# Antibody variants against the VlmS carrier domain

The starting design is an antibody Fv modelled on the carrier domain of the nonribosomal peptide synthetase VlmS from Lecanicillium sp.

Target sequence: APTTAMEKRLQNLFCQTLMLTPEEVGVNDSFFRIGGDSIAAMKLTAVARHQNLPVSAADIFRWPRLGDLAQELEQRH

Starting design: VH: EVQLVQSGAEVKKPGSSVKVSCKASGGTFRTLRLSWVRQAPGQGLEWMGGIYAYFGVANYAQKFQGRVTITADESTSTAYMELSSLRSEDTAVYYCARVAGPRFKSLDDSWGQGTLVTVSS VL: NFMLTQPHSVSESPGKTVTISCTRSSGNIENYDVYWYQQRPGSAPTTVIYRGDKRPSGVPDRFSGSIDSSSNSASLTISGLKTEDEADYYCQSNDYFLSIRVFGGGTKLTVL

Here is the predicted structure of the unmutated complex.
Amino acid sequence: APTTAMEKRLQNLFCQTLMLTPEEVGVNDSFFRIGGDSIAAMKLTAVARHQNLPVSAADIFRWPRLGDLAQELEQRH
Amino acid sequence: EVQLVQSGAEVKKPGSSVKVSCKASGGTFRTLRLSWVRQAPGQGLEWMGGIYAYFGVANYAQKFQGRVTITADESTSTAYMELSSLRSEDTAVYYCARVAGPRFKSLDDSWGQGTLVTVSS
Amino acid sequence: NFMLTQPHSVSESPGKTVTISCTRSSGNIENYDVYWYQQRPGSAPTTVIYRGDKRPSGVPDRFSGSIDSSSNSASLTISGLKTEDEADYYCQSNDYFLSIRVFGGGTKLTVL
Repeated sequence: APTTAMEKRLQNLFCQTLMLTPEEVGVNDSFFRIGGDSIAAMKLTAVARHQNLPVSAADIFRWPRLGDLAQELEQRH
Repeated sequence: EVQLVQSGAEVKKPGSSVKVSCKASGGTFRTLRLSWVRQAPGQGLEWMGGIYAYFGVANYAQKFQGRVTITADESTSTAYMELSSLRSEDTAVYYCARVAGPRFKSLDDSWGQGTLVTVSS
Repeated sequence: NFMLTQPHSVSESPGKTVTISCTRSSGNIENYDVYWYQQRPGSAPTTVIYRGDKRPSGVPDRFSGSIDSSSNSASLTISGLKTEDEADYYCQSNDYFLSIRVFGGGTKLTVL
């Protein structure tokens, strides 16, 4: 289960974008294995931008596991 | 639970178009991601395209790009697939199907009943 | 695009276990969404497995799905085989970059 603030933010974004509940999204889930694709990734980045979270579609493709993406985003400045 | 009910069978001439409807009930239409899939007689399933009802974005298999248009009307909870420039090889049963998410609770709510489209000269 | 390769047919006796394979031609299958569908003659398909290994409500637990990254394949396993399991079975997966989905060619299961 997500434990860090960034992991919880990403869980929320995954849920909004993929129409999932929080119980359906864990830190070990890959965005693309649970139904994500490039269209959904672009929509996620648009929602994230409104929250001032600088995540790109390329970031999601490179770190598709929620925990890995959270770690990468936390390490940026 | 979402149920998908499709429009009835159609007989079409080559060169014409067909528009098949898929009405969703028993759920929230805007949360659906739908696929259109066809099956020619004696053949396997072939994915034609899909639509994110929430985002209003459609995407298509390369084979059908330029001939197929998939749309959704939230006010009537209905998705549409229009296939143009029909040929005899387009004779098939056309299905709409829900892309199953984690709340997939019933076998009966993932596929429409199918619509036979016969293209004959 | 990628292809999903299934055996054309498989057969097995009632009570036994059968496994139907689905091999992905490119891209690591473990990173993609995998579905399995059952289709009886004259009927619409029904989903028996989604997200690689999950069963929709109402699907018997003798149906199971798995992913084998080393062979780049998914498998549908049906244990305790019953005559009503005789059907065509299709796998489906996606290319998340192109936002497209692809079906395997289908497998006819005969229960003898």

Numbering is sequential along each chain. The Fv sits where a target loop enters a helix. Heavy Arg33 and Tyr52 hold target Asp37 in the loop, while light CDR3 and heavy CDR2 surround target Ser38 and Ile39 in the helix. Structures and binding changes are computed, not measured: each outcome reflects how a structure prediction model rates that variant's interface.

## The light-chain loops and their neighbours

Q: What does light Arg51Thr, in CDR2, do?

A: The modelled interaction stays about the same, so the starting design remains the current lead. Arginine rests against target Ile34, whereas threonine only grazes target Arg33, suggesting that this packing contributes little.

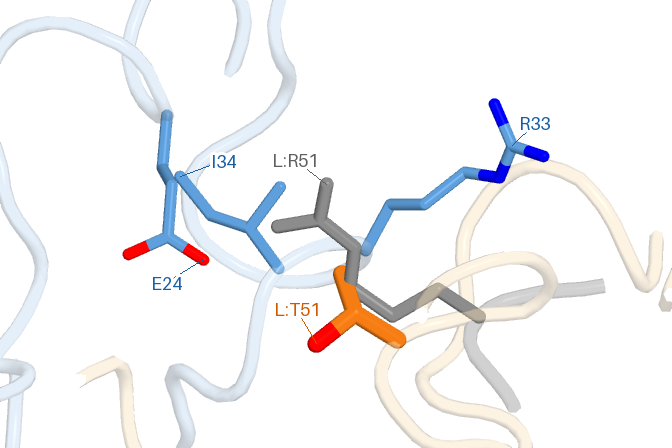
Light Arg51Thr, with the old side chain gray, the new one orange, and target Glu24, Arg33 and Ile34 blue. Only one of the repeated predictions is pictured each time, with dashes for its possible hydrogen bonds; the description keeps to bonds found in a majority of the models.

Q: How does light Ser99Ala, in CDR3, fare?

A: The modelled interaction gets stronger, and the mutation is kept. Alanine gives up serine's hydrogen bond to target Ser38 but still packs against Asp37 and Ile39. A small nonpolar group may suit the neighbouring isoleucine better than a hydroxyl does.

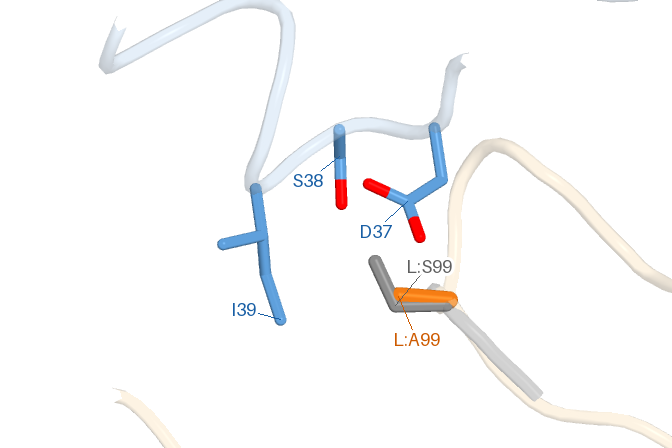
Light Ser99Ala beside target Asp37, Ser38 and Ile39.

Q: What follows from heavy Val57Tyr and Arg103Gly with light Ala99Lys?

A: A far weaker modelled interaction. In the current lead, heavy Val57 and light Ala99 touch target Ile39, and heavy Arg103 touches target Glu24. The variant has no reliable pose, so crowding around Ile39 is only a possible cause.

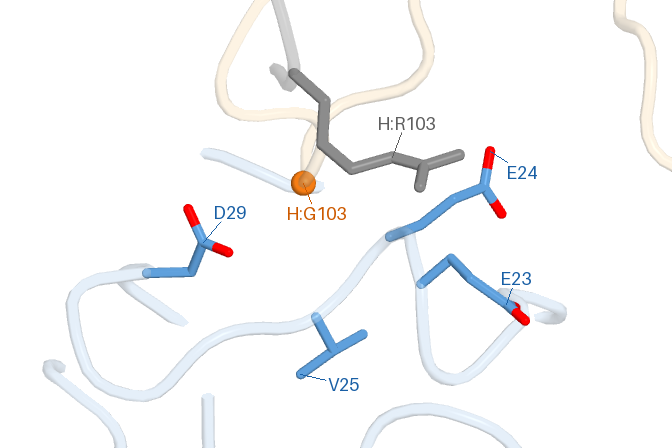
Heavy Arg103Gly near target Glu24 and Asp29, with the old binder overlaid on the new pose.

Q: What about heavy Arg103Met with light Asp33Trp and Leu98Gln?

A: The modelled interaction weakens. Tryptophan gains packing and a hydrogen bond at target Arg33, but methionine loosens the contact with target Glu24, and light position 98 still only brushes target Ser38. Losing a positive charge near the glutamate may outweigh the gain.

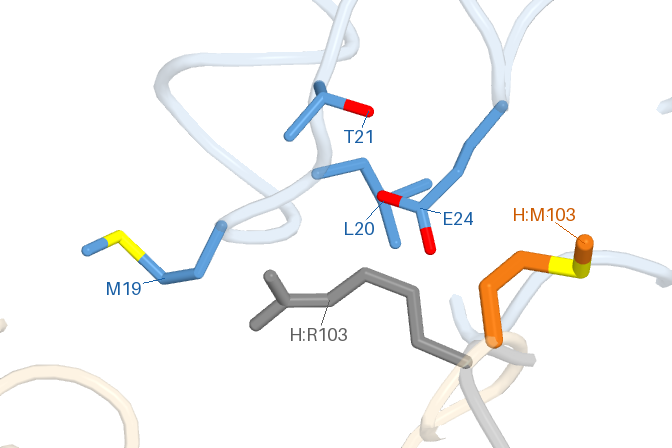
Heavy Arg103Met near target Met19, Leu20 and Glu24.

Q: How do heavy Asn59Phe and light Asp33Glu and Leu98Tyr fare together?

A: They make the modelled interaction much weaker. Heavy Asn59 normally lies against target Ile39, while the two light residues make glancing contacts. All three replacements are larger and may not fit, but the pose is too uncertain to tell.

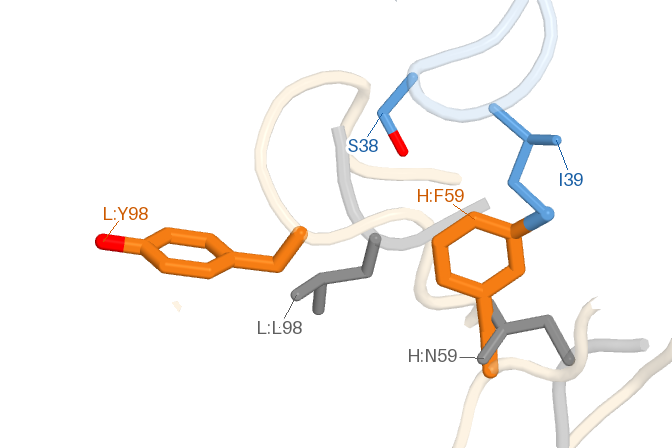
Heavy Asn59Phe and light Leu98Tyr beside target Ser38 and Ile39.

## Around heavy CDR2 and CDR3

Q: What happens with heavy Pro102Gly?

A: The modelled interaction weakens sharply. Proline packs against target Leu20 and Ile34, and with glycine the Fv cannot be placed confidently. This version of CDR3 may depend on the ring's packing or stiffness.

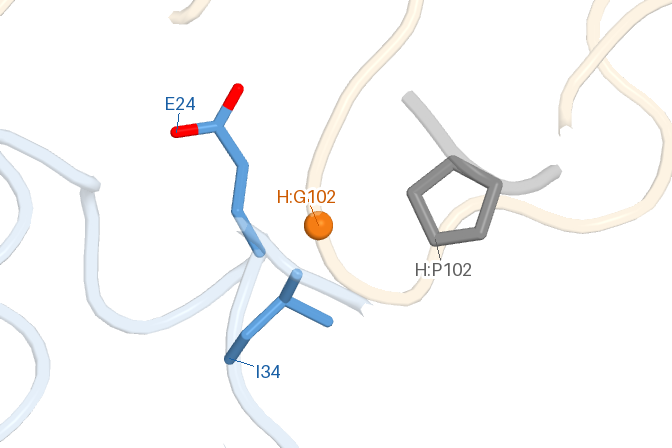
Heavy Pro102Gly near target Glu24 and Ile34, with the old binder overlaid on the new pose.

Q: And heavy Phe55Asp with light Glu30Asp and Asp33Thr?

A: This trial gives a far weaker modelled interaction, with no dependable pose. In the current lead, heavy Phe55 lies against target Lys43, and the light Glu30 backbone bonds to target Arg33. Losing the aromatic ring may matter, though no mutation is isolated.

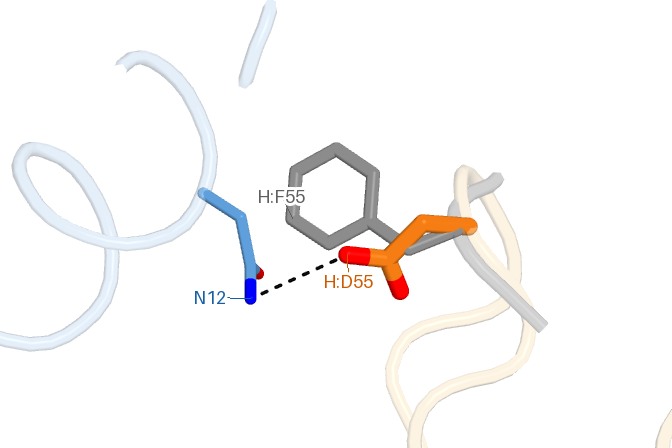
Heavy Phe55Asp near target Asn12, with the old binder overlaid on the new pose.

Q: What does heavy Lys105Gly do?

A: It leaves the modelled interaction essentially unchanged and is not adopted here. Neither residue makes a steady target contact from this CDR3 position.

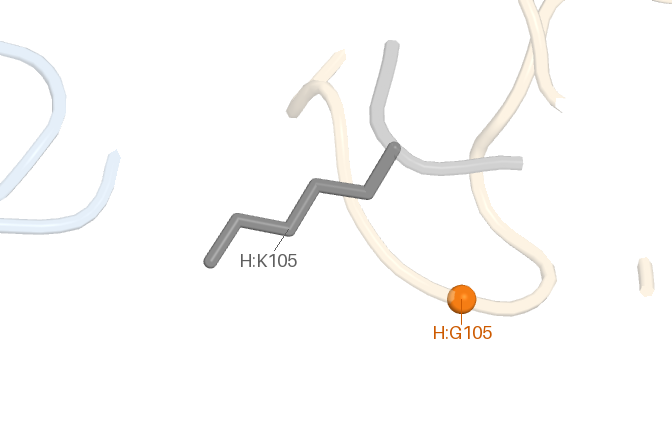
Heavy Lys105Gly, with the old binder overlaid on the new pose and no target residue close enough to draw.

Q: What comes of heavy Tyr54Arg and Asp108Leu with light Asp33Tyr?

A: The modelled interaction gets much weaker. Of the original residues, only heavy Tyr54 makes a firm contact, with target Met19. A charged arginine may suit that nonpolar surface poorly, but no trustworthy pose emerges to confirm it.

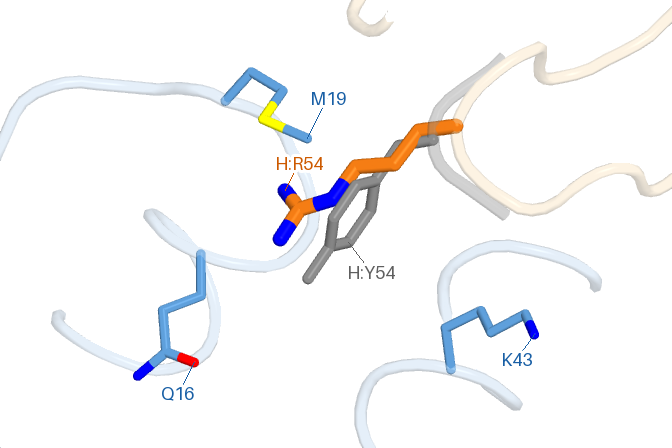
Heavy Tyr54Arg near target Gln16, Met19 and Lys43.

Q: How do heavy Gly101Val and Pro102Glu fare as a pair?

A: The modelled interaction strengthens, and both join the current lead. Proline's packing against target Leu20 and Ile34 gives way to faint contacts, valine with Leu20 and glutamate with Glu24. Heavy Phe104 also settles against target Glu24, so the loop may be rearranging, though these contacts explain the gain only partly.

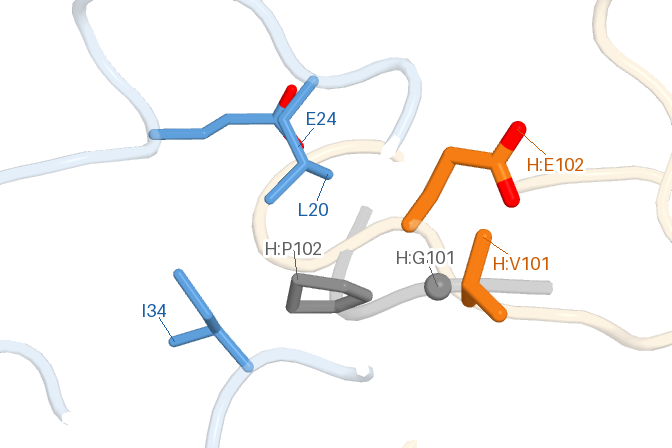
Heavy Gly101Val and Pro102Glu near target Leu20, Glu24 and Ile34.

Q: What happens with heavy Glu102Gly, Lys105Gly and Asp108Leu?

A: The modelled interaction gets far stronger, and all three are carried forward. Heavy Gly102 and Gly105 form backbone-to-backbone hydrogen bonds with target Ile34 and Gly35 respectively, while heavy position 108 still has no steady contact. Heavy Val101 now packs against target Leu20 and Gly35, and light Asp33 forms a salt bridge with target Arg33. In exchange, heavy Arg103 loses a salt bridge to target Asp29, and heavy Phe104 and light Arg51 lose their packing.

Glycine, flexible and without a side chain, may let the two backbones meet. Neither glycine helps alone in the earlier loop, so the benefit probably depends on the surrounding sequence.

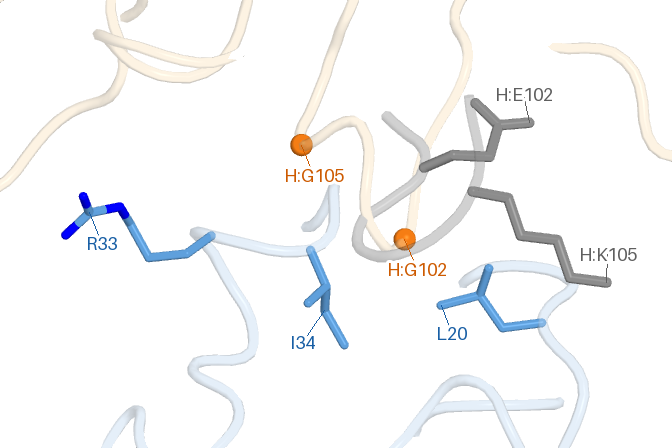
Heavy Glu102Gly and Lys105Gly near target Leu20, Arg33 and Ile34, with the old binder overlaid on the new pose.

## Along the target from Phe32 to Ala40

Q: What does light Asn31Asp, in CDR1, do?

A: The modelled interaction holds level, so asparagine stays. Both residues merely skim target Arg33, apparently too loosely for the added negative charge to count.

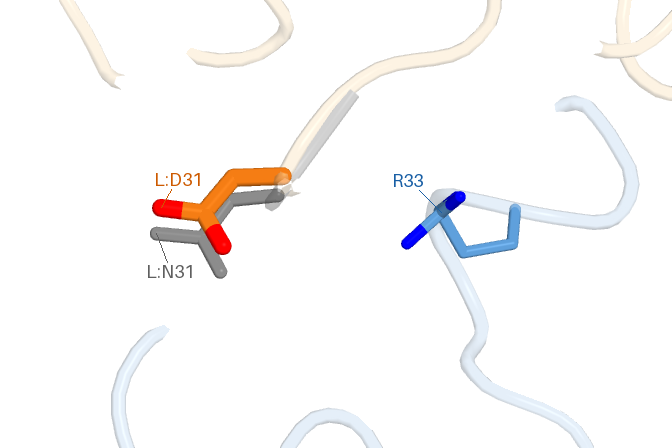
Light Asn31Asp beside target Arg33.

Q: How about heavy Arg33Lys with light Tyr96Lys and Phe97Ala?

A: The result is a much weaker modelled interaction. Heavy Lys33 keeps the salt bridge to target Asp37 but lacks arginine's hydrogen bond to the target Gly35 backbone. Both light residues keep their backbone bonds to target Ser38, though position 96 loses its packing against target Arg33. The missing bond and aromatic rings could each contribute.

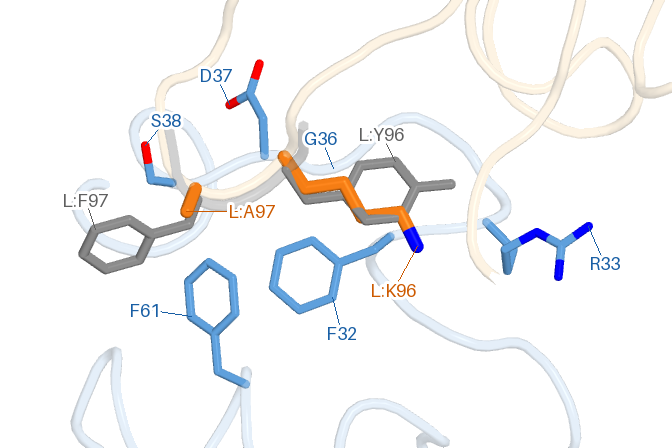
Light Tyr96Lys and Phe97Ala near target Phe32, Arg33, Ser38 and Phe61.

Q: What is the effect of heavy Gly102Asp?

A: The modelled interaction becomes far weaker. Aspartate only grazes target Leu20, Glu24 and Ile34. Both heavy CDR3 backbone bonds disappear, along with heavy Val101's contact with target Gly35 and light Arg51's bond to the target Arg33 backbone. In this version of the loop, a side chain here seems to prevent a close approach.

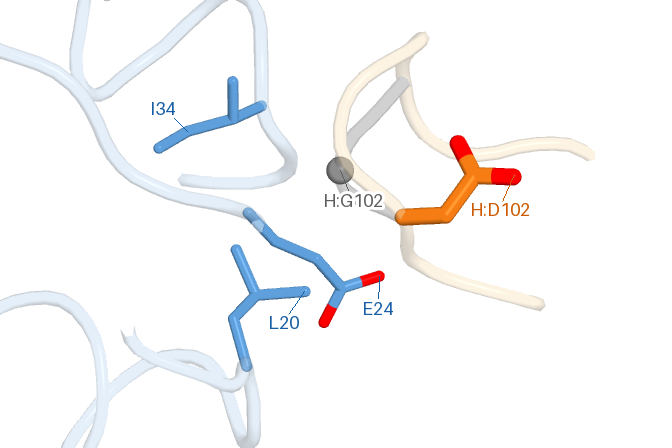
Heavy Gly102Asp near target Leu20, Glu24 and Ile34.

Q: What do heavy Tyr52Phe and light Asn31Tyr and Asp33Ala do together?

A: They greatly weaken the modelled interaction and leave the pose uncertain. Phenylalanine lacks tyrosine's hydroxyl for bonding to target Asp37, and alanine cannot form the salt bridge to target Arg33. Either loss, or the added bulk at light position 31, could be responsible.

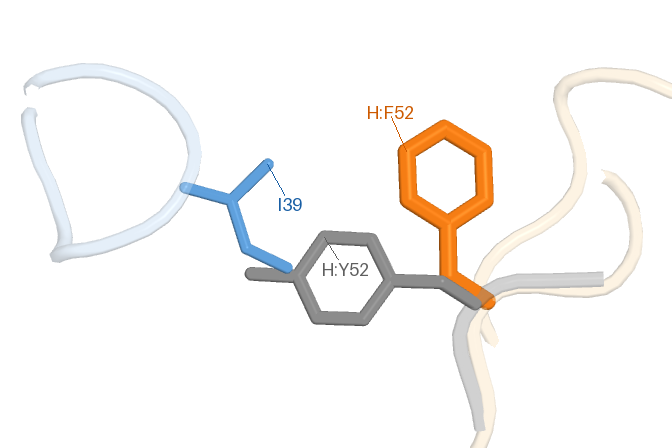
Heavy Tyr52Phe near target Ile39, with the old binder overlaid on the new pose.

## The heavy-chain loops near target Met19 and Leu20

Q: How does heavy Tyr54Asn fare?

A: There is little change in the modelled interaction, and tyrosine stays. Asparagine still packs against target Met19, although the hydrogen bond to the target Thr17 backbone goes, as does heavy Val57's contact with target Ile39. Neither appears essential.

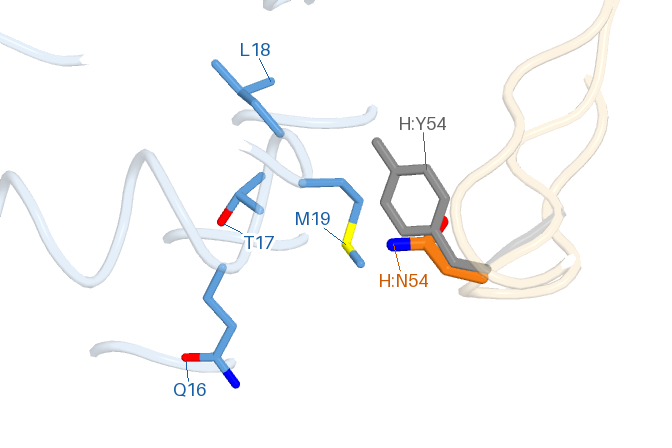
Heavy Tyr54Asn beside target Thr17 and Met19.

Q: What follows from heavy Phe55Trp, Gly102Phe and Gly105Lys?

A: The modelled interaction is far weaker. Tryptophan reaches beyond target Lys43 to Thr17, Ile39 and Ala40, but CDR3 loses both glycine backbone bonds and the packing of heavy Val101. New contacts from heavy Arg103 and Phe104, to target Met19 and Glu23, apparently cannot compensate.

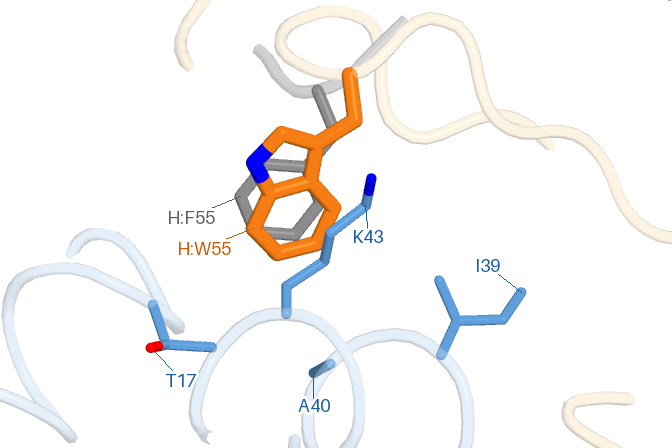
Heavy Phe55Trp among target Thr17, Ile39, Ala40 and Lys43.

Q: And heavy Gly102Tyr alone?

A: It weakens the modelled interaction by a wide margin. Tyrosine rests against target Glu24, the backbone bond to target Ile34 is lost, and heavy Val101 leaves target Leu20. As with aspartate, the side chain probably displaces the loop.

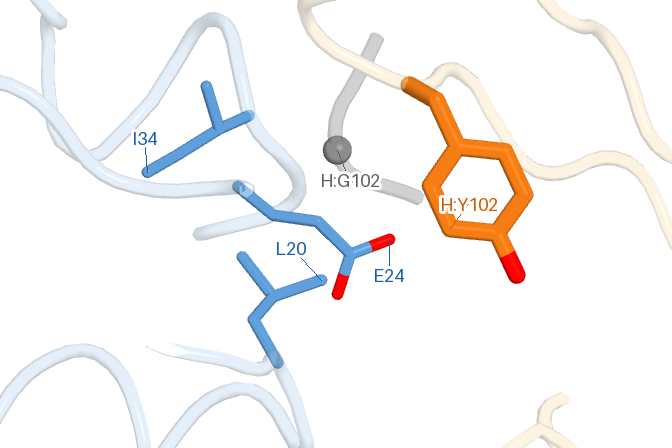
Heavy Gly102Tyr near target Leu20, Glu24 and Ile34.

## The whole interface

The best design carries light Ser99Ala and heavy Gly101Val, Pro102Gly, Lys105Gly and Asp108Leu. Its modelled interaction is far stronger than the starting design's, and its interface is confidently predicted.

Final design: VH: EVQLVQSGAEVKKPGSSVKVSCKASGGTFRTLRLSWVRQAPGQGLEWMGGIYAYFGVANYAQKFQGRVTITADESTSTAYMELSSLRSEDTAVYYCARVAVGRFGSLLDSWGQGTLVTVSS VL: NFMLTQPHSVSESPGKTVTISCTRSSGNIENYDVYWYQQRPGSAPTTVIYRGDKRPSGVPDRFSGSIDSSSNSASLTISGLKTEDEADYYCQSNDYFLAIRVFGGGTKLTVL

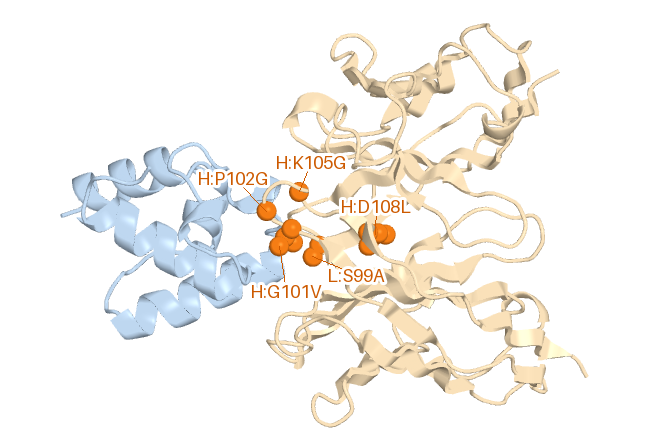
The final complex, with the target pale blue, the binder pale orange and side chains that differ from the start as orange spheres.

The predictions favor a binder that lays its backbone against target Ile34 and Gly35, using glycines at heavy 102 and 105 alongside a nonpolar Val101 on target Leu20. These are favored as a set with heavy Leu108, whose own role is unclear. The predictions also favor keeping partners for the target's charges: heavy Arg33 and Tyr52 for target Asp37, and an acidic light Asp33 for target Arg33. A small, nonpolar light Ala99 suits target Ile39, while aromatic light Tyr96 and Phe97 cover target Phe32 and Phe61 and bond to Ser38 through their backbones.

The clearest thing to avoid is an acidic or bulky side chain at heavy 102 once the loop lies close. Crowding target Ile39 and stripping away the polar partners or aromatic rings also look unfavorable, though that evidence comes only from combined mutations.